# Designing a minibinder against a bacterial FeS assembly SUF system protein

This site on the bacterial FeS assembly SUF system protein poses a problem of mixed chemistry. Its strands and neighboring loops present nonpolar side chains among polar and charged ones, and a 65-residue helical binder has to lie across them all. Structures and effects alike come from computation, with nothing measured by experiment.

Target sequence: MIKESSSENIQTSENTGNGNINTETIKEEVIKVLKTCYDPEIPVDVWELGLIYEIIPATNGDVMIVMTLTSPACPVAGILPGEIEQKVREHPMVKDCKVQLTFDPPWNQNMMSEVARLELGFM

Starting binder: GSSSNYFMAFAEAAYIIQTGYYEELDEGDRAEFQELMEEFVKDPESEELYERMERLLERVMRKYR

In silico complex, binder last:
């Protein structure tokens, strides 16, 4: 007789890792880290610049970040994703981090937060 | 542990499509890729989504080689 909890009604002693609270907290903590990461050309953090399209946490602490760059042709732009991966991976709640770079949709200035636009004098 | 073998494997397949093929995808393949990414946001540890993304990668590699 198989005693696997195939019913998906599992009440294990490990209920601290149960779900949305941990992933929402991981996402909030990752956002704080991203606010310390800066674009090499524009002196505004990557979060306020609107470079971060998605933050996708897994329950085990793996994280995928979907992001873009202000200039896809710049060789220095290849450094920013790696810096973000390393900084996010250093957070105690994060087990591993992978950055996925996309240019669809392409970034534009309207993706910046109002705070960033004020700091750069666009308002 | 990385109990999310499907999570990181999905991420790797998506990375290959995005960096190697994305400019050449027709509208249908691009829409399927985008749908898979949207569904991944909702259920990122899904074996089924990993399998669908892997199949998309294999099709794209054959179609655009």
């Amino acid at each position: 007789m198989i005693k696997e909890s195939s019913s998906e009604n599992i009440q294990t002693s490990e209920n601290t890792g149960n779900g949305n609270i941990n992933t929402e907290t991981i996402k909030e903590e990752v956002i704080k880290v991203l606010k310390t990461c800066y674009d090499p050309e524009i002196p505004v953090d990557v979060w306020e610049l609107g470079l971060i399209y998605e933050i996708i946490p897994a329950t085990n602490g793996d994280v995928m970040i979907v992001m873009t760059l202000t200039s896809p042709a710049c060789p220095v732009a290849g450094i920013l994703p790696g810096e973000i991966e390393q900084k996010v991976r250093e957070h105690p709640m994060v087990k591993d981090c992978k950055v996925q770079l996309t240019f669809d949709p392409p970034w534009n200035q309207n993706m910046m937060s109002e705070v960033a636009r004020l700091e750069l004098g666009f308002m | 542990g990385s109990s999310s073998n499907y999570f990181m494997a999905f991420a790797e397949a998506a990375y290959i499509i995005q960096t190697g093929y994305y400019e050449e995808l027709d509208e249908g393949d691009r829409a399927e890729f985008q749908e898979l990414m949207e569904e991944f946001v909702k259920d990122p540890e899904s074996e089924e989504l990993y399998e669908r993304m892997e199949r998309l990668l294999e099709r794209v590699m054959r179609k655009y080689r």

Each step alters the best design so far, and all substitutions are in the binder.

## Step 1: Ala14→Lys

Ala14, in the first helix, only grazes target Gln100. With Ala14→Lys, predicted binding drops sharply. The variant has no reliable placement on the target, perhaps because a long, charged side chain does not fit here. Alanine stays.

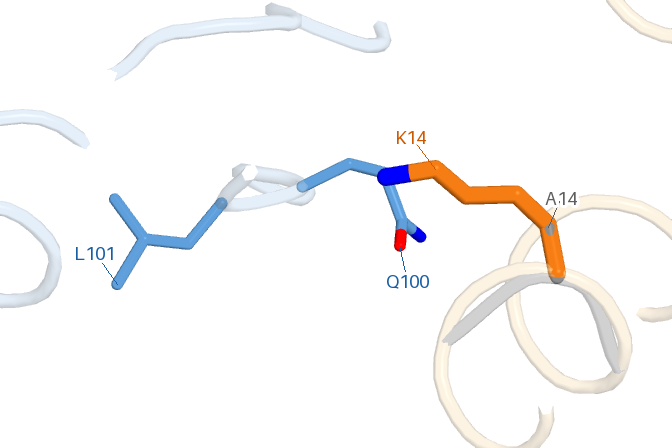
Ala14→Lys laid onto the earlier pose near Gln100 and Leu101, with the old side chain gray, the new one orange and target residues blue. The close-ups each come from a single predicted structure, whose polar contacts are dashed; the text follows the consensus of the predictions, so the two can differ.

## Step 2: Ala11→Val

Ala11, also in the first helix, rests against target Lys98. In the Ala11→Val variant, the modelled bond with the target is much stronger than in the starting design. Valine keeps Lys98 and reaches target Met64, while binder Gln18 leaves target Leu101. The added methyl groups probably fill a nonpolar gap. Val11 is carried forward.

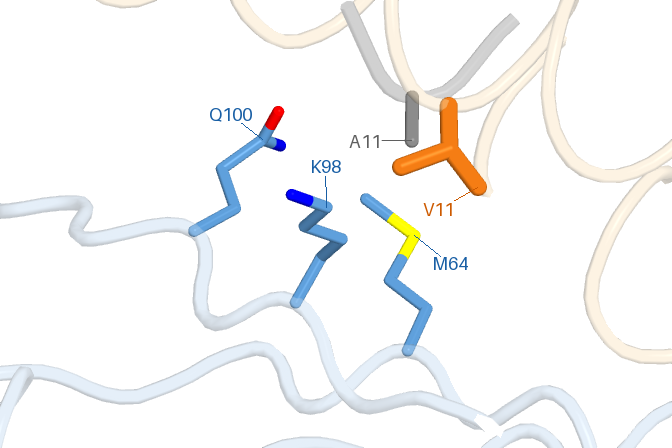
Ala11→Val beside target Met64, Lys98 and Gln100.

## Step 3: Phe40→Leu

Phe40, in the second helix, covers target Ile56 and Met64. All told, the Phe40→Leu variant is expected to bind far more weakly. No dependable pose emerges, which suggests that nonpolar character alone cannot replace the broad ring. Phe40 remains.

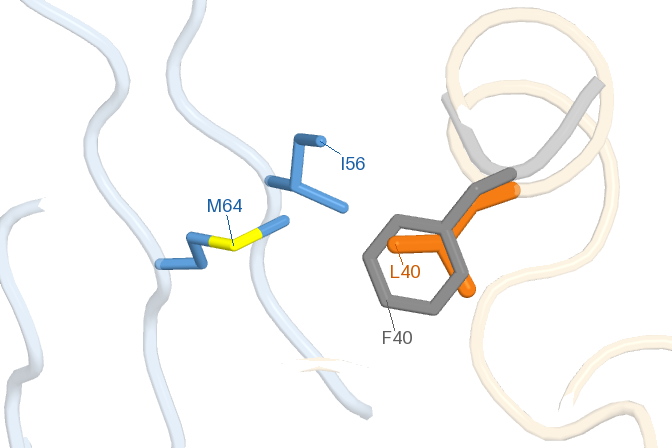
Phe40→Leu with target Ile56 and Met64.

## Step 4: Phe40→Gln

The same ring over target Ile56 and Met64 now gives way to an amide. Computed binding falls steeply, and the substitution is dropped. The pose is uncertain, but polar glutamine is plausibly a poor cover for this greasy patch.

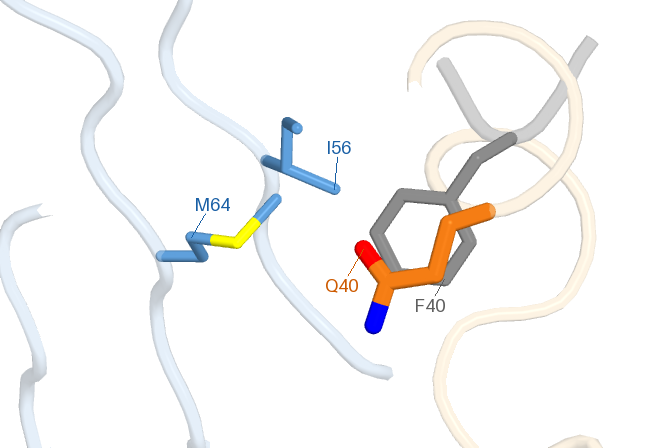
Phe40→Gln with target Ile56 and Met64.

## Step 5: Gln18→Phe

Gln18, in the first helix, lies against target Gln100 and Thr102. In the Gln18→Phe variant, predicted binding is much weaker than in the best design so far. The binder cannot be placed with confidence, and a bulky ring may be ill suited to these polar neighbors. Glutamine stays.

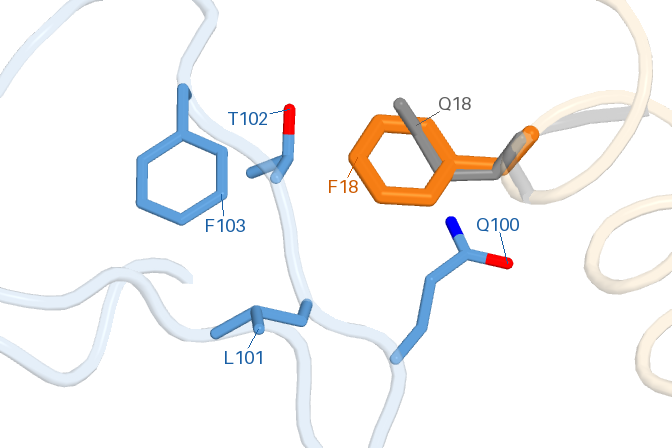
Gln18→Phe laid onto the earlier pose near target Gln100, Leu101, Thr102 and Phe103.

## Step 6: Tyr22→Arg

Tyr22, late in the first helix, leans on target Asp104 and hydrogen-bonds to it. Overall, the Tyr22→Arg variant is modelled to bind far more weakly and is set aside. Arginine merely brushes target Phe103 and Asp104. Binder Phe7 also loses target Pro57, and binder Tyr15 and Gln18 lose contacts with target Gln100. An opposite charge apparently cannot make up for tyrosine's fit.

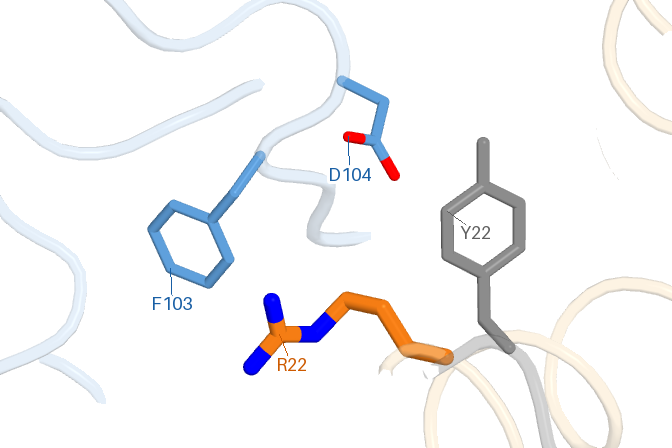
Tyr22→Arg near target Phe103 and Asp104.

## Step 7: Val11→Ile/Arg30→Tyr

Val11 sits against target Met64 and Lys98, while Arg30, in the second helix, hardly reaches target Asp104. With both replaced, predicted binding drops heavily, so neither change is kept. No clear pose results. Isoleucine may overfill the space valine occupies, but the two effects cannot be separated.

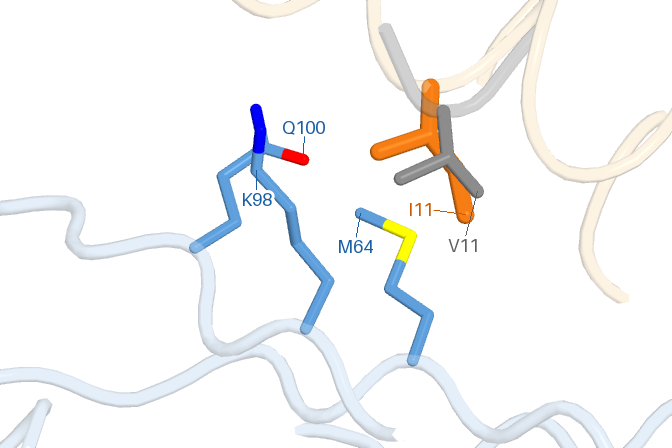
Val11→Ile beside target Met64, Lys98 and Gln100.

## Step 8: Phe7→Asp

Phe7, early in the first helix, spreads across target Ile56, Pro57, Ala58, Asp62, Val63 and Met64. In the Phe7→Asp variant, computed affinity is far lower than in the best design so far, and the placement is unresolved. Aspartate probably gives up broad packing while bringing a like charge toward target Asp62. Phe7 remains.

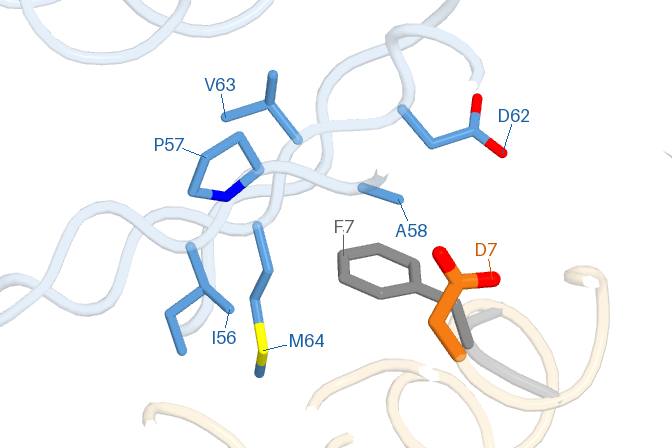
Phe7→Asp laid onto the earlier pose among target Ile56, Pro57, Ala58, Asp62, Val63 and Met64.

## Step 9: Gln18→Tyr

This step returns to Gln18, which meets target Gln100 and Thr102. All told, the Gln18→Tyr variant is predicted to bind much more weakly and is discarded. Tyrosine hydrogen-bonds to target Thr102 and the backbone of Phe103, but binder Tyr15 loses its bond to target Gln100, and binder Phe7 leaves target Pro57. As with phenylalanine, a ring here may disturb how the helix sits.

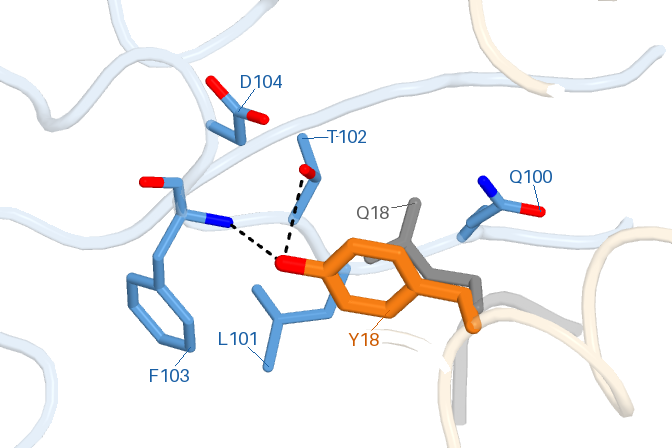
Gln18→Tyr along target Gln100 through Asp104.

## Step 10: Gln34→Ile

Gln34, in the second helix, hydrogen-bonds to target Asp104. With Gln34→Ile, modelled binding falls sharply. Isoleucine only skims Asp104, and its inability to donate a side-chain hydrogen bond likely explains the loss. Gln34 stays.

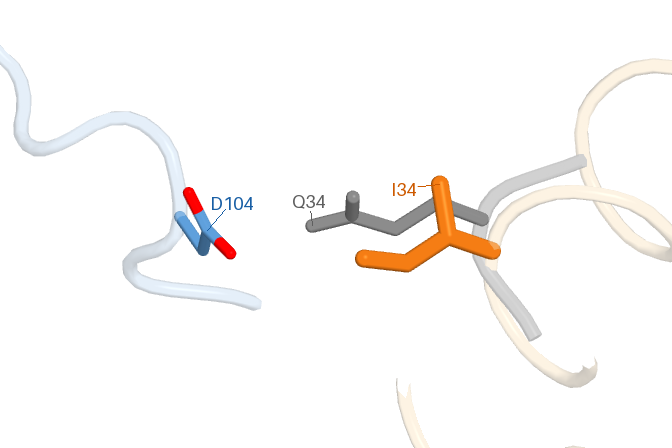
Gln34→Ile next to target Asp104.

## Step 11: Met8→Arg/Val41→Ala

Met8, in the first helix, touches target Asp62, and Val41, in the second, meets target Glu54 and Ile56. In the double variant, predicted binding is far weaker than in the best design so far, so both changes are dropped. Without a trustworthy pose, contacts cannot show which is responsible.

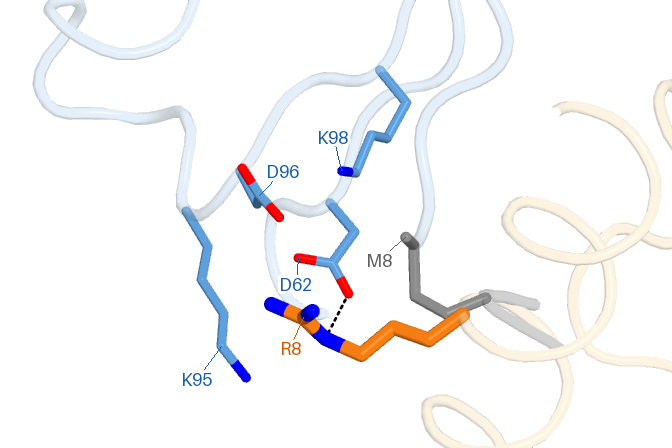
Met8→Arg near target Asp62, Lys95, Asp96 and Lys98.

## Step 12: Phe7→Glu/Val41→Tyr

Phe7 covers the patch around target Ile56, Asp62 and Met64, and Val41 adjoins target Glu54 and Ile56. Overall, this variant is expected to bind much more weakly and is not kept. Its pose is undetermined. An acid at position 7 may be enough to explain this, as in step 8, though tyrosine could contribute.

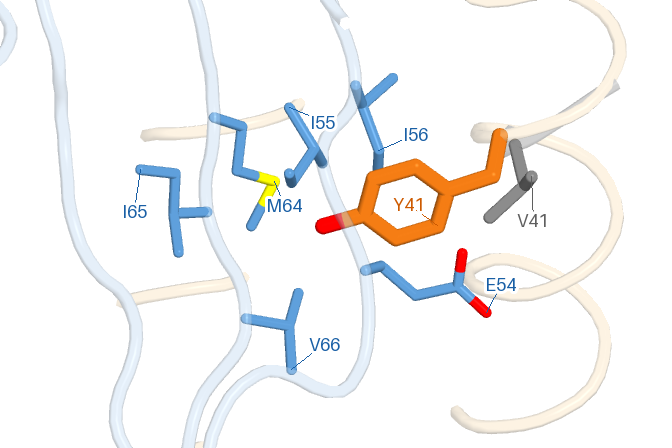
Val41→Tyr laid onto the earlier pose near target Glu54, Ile56, Met64 and Val66.

## Step 13: Glu12→Asp

Glu12, in the first helix, has no lasting contact with the target. With Glu12→Asp, computed binding rises. Aspartate forms a salt bridge with target Lys98, probably because the shorter, less flexible side chain holds the same charge in a better position. Asp12 is carried forward with Val11.

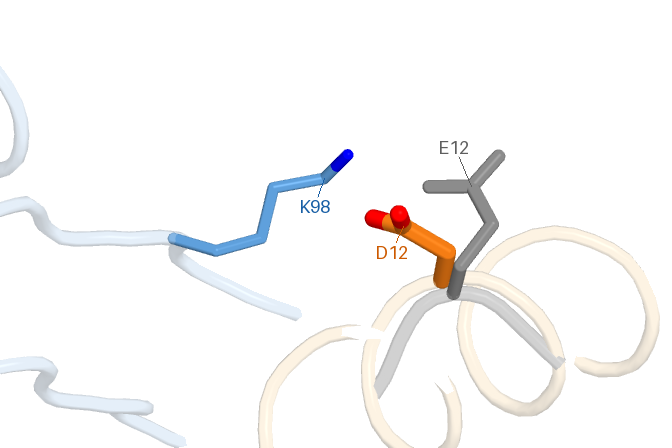
Glu12→Asp beside target Lys98.

## Step 14: Tyr15→Ile/Val41→Lys

Tyr15, in the first helix, hydrogen-bonds through its backbone to target Gln100, and Val41 rests on target Glu54 and Ile56. In this variant, the modelled bond with the target is stronger than in the best design so far. Ile15 lies against Gln100, which now bonds to the backbone of binder Ala14. Lys41 retains valine's contacts and adds a salt bridge to Glu54. Either substitution could supply the gain, and both are carried forward.

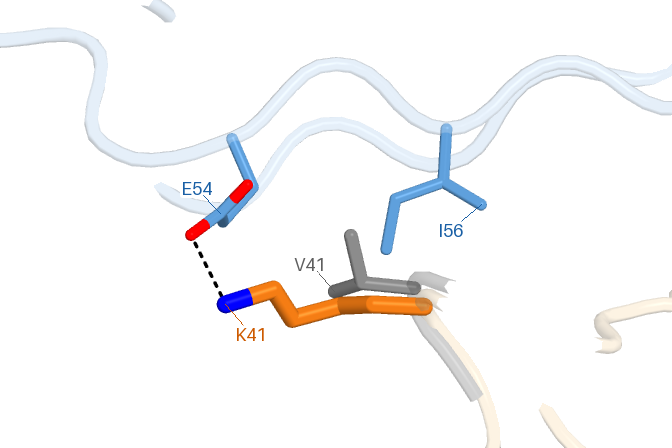
Val41→Lys with target Glu54 and Ile56.

## Step 15: Ala14→Ser

Ala14 now offers its backbone to target Gln100. All told, the Ala14→Ser variant is predicted to bind about as well. Serine also hydrogen-bonds to Gln100, and seems small enough to fit without adding a net benefit. Alanine is retained.

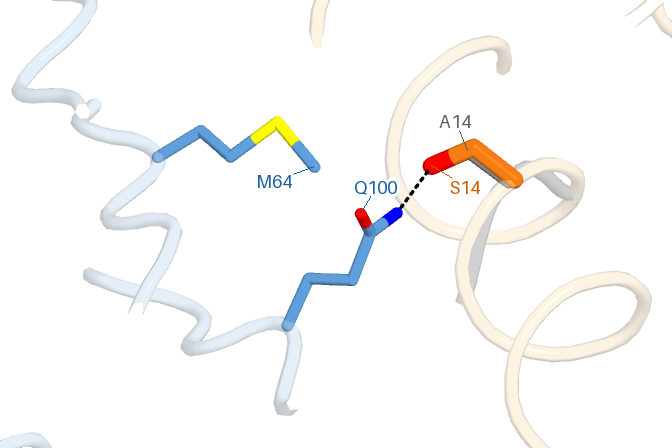
Ala14→Ser near target Met64 and Gln100.

## Step 16: Met37→Tyr

Met37, in the second helix, lies against target Met64. With Met37→Tyr, predicted binding drops steeply, and methionine stays. Tyrosine keeps Met64 and adds packing and a hydrogen bond with target Gln100, so the contacts do not explain the result.

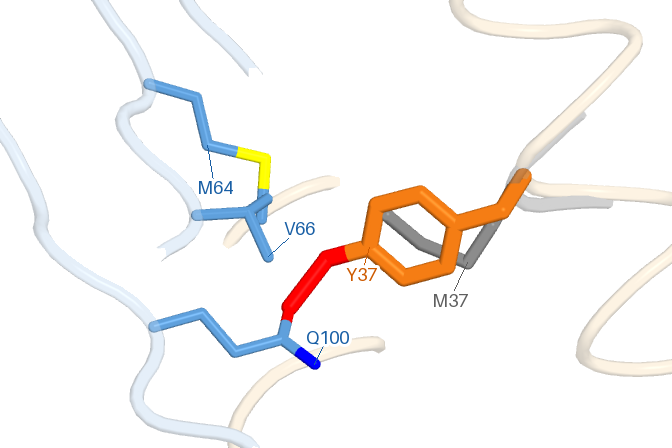
Met37→Tyr beside target Met64, Val66 and Gln100.

## Step 17: Phe40→Arg

Phe40 still spans target Ile56 and Met64. In the Phe40→Arg variant, computed binding is much weaker than in the best design so far. Arginine reaches both residues, but binder Lys41 comes away from Ile56. Together with the leucine and glutamine results, this suggests the patch favors a large, uncharged ring. Phe40 is kept.

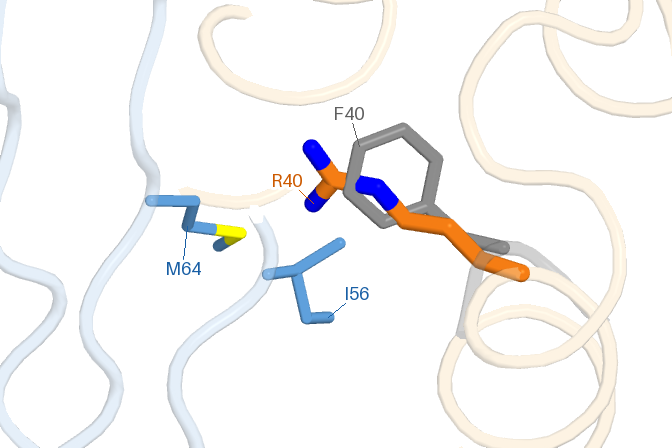
Phe40→Arg with target Ile56 and Met64.

## Step 18: Ala14→Val/Phe33→Tyr

Ala14 bonds through its backbone to target Gln100, which Phe33, in the second helix, just grazes. Overall, the variant is modelled to bind more weakly and is set aside. Val14 meets target Met64 instead, and Tyr33 makes no stable contact. Binder Ile15, Gln18 and Phe40 lose their packing against target Gln100, Thr102 and Met64, respectively. Valine may wedge the surfaces apart, though its effect is not isolated.

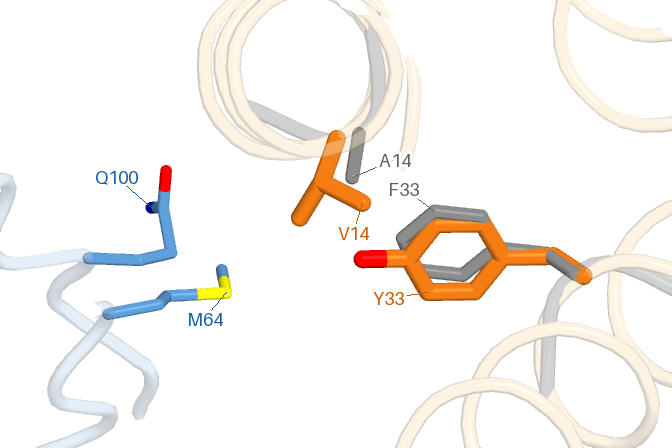
Ala14→Val/Phe33→Tyr near target Met64 and Gln100, with the old binder laid onto the new pose.

## Step 19: Asn5→Gln/Val11→Met

Asn5, in the loop before the first helix, hydrogen-bonds to target Asp62, and Val11 contacts target Met64 and Lys98. With both replaced, predicted binding falls sharply, and neither change is kept. Gln5 loses the hydrogen bond. Met11 keeps valine's partners, but binder Phe7 leaves Met64 and binder Met8 leaves Lys98. The missing bond, crowding by methionine or both may be responsible.

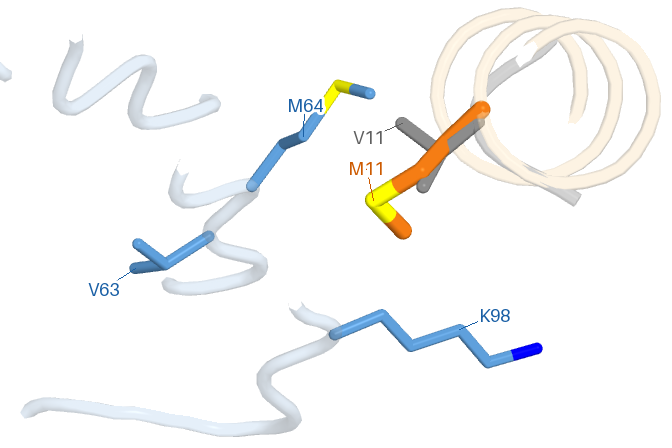
Val11→Met beside target Val63, Met64 and Lys98.

## The final design and what the target favors

The best design overall is Ala11→Val/Glu12→Asp/Tyr15→Ile/Val41→Lys, from step 14. It is predicted to bind far more strongly than the starting design, with a confidently modelled interface.

Final binder: GSSSNYFMAFVDAAIIIQTGYYEELDEGDRAEFQELMEEFKKDPESEELYERMERLLERVMRKYR

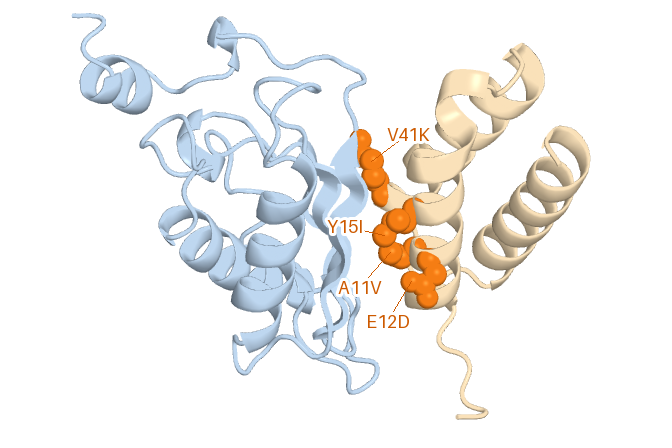
The final complex, with the target pale blue, the binder pale orange and side chains that differ from the start as orange spheres.

The predictions favor a nonpolar core over target Ile56 and Met64, built from the rings of binder Phe7 and Phe40, a flexible Met37 and a compact Val11. Binder position 14 does best with a small residue, alanine or serine.

Around that core, they favor well-placed polar partners: binder Asp12 for target Lys98, binder Gln18 for target Gln100 and Thr102, and binder Tyr22 and Gln34 for target Asp104. Binder Lys41, facing target Glu54, and binder Ile15, against target Gln100, are supported only as a pair. Binder Asn5 and Glu45 add hydrogen bonds to target Asp62 and Thr59, though neither is tested alone.

The predictions argue against acids at position 7, smaller or polar replacements for Phe40, rings at 18 or 37, lysine at 14, arginine at 22 and isoleucine at 34. Side chains larger than valine at 11 also look unfavorable, although they appear only alongside other substitutions.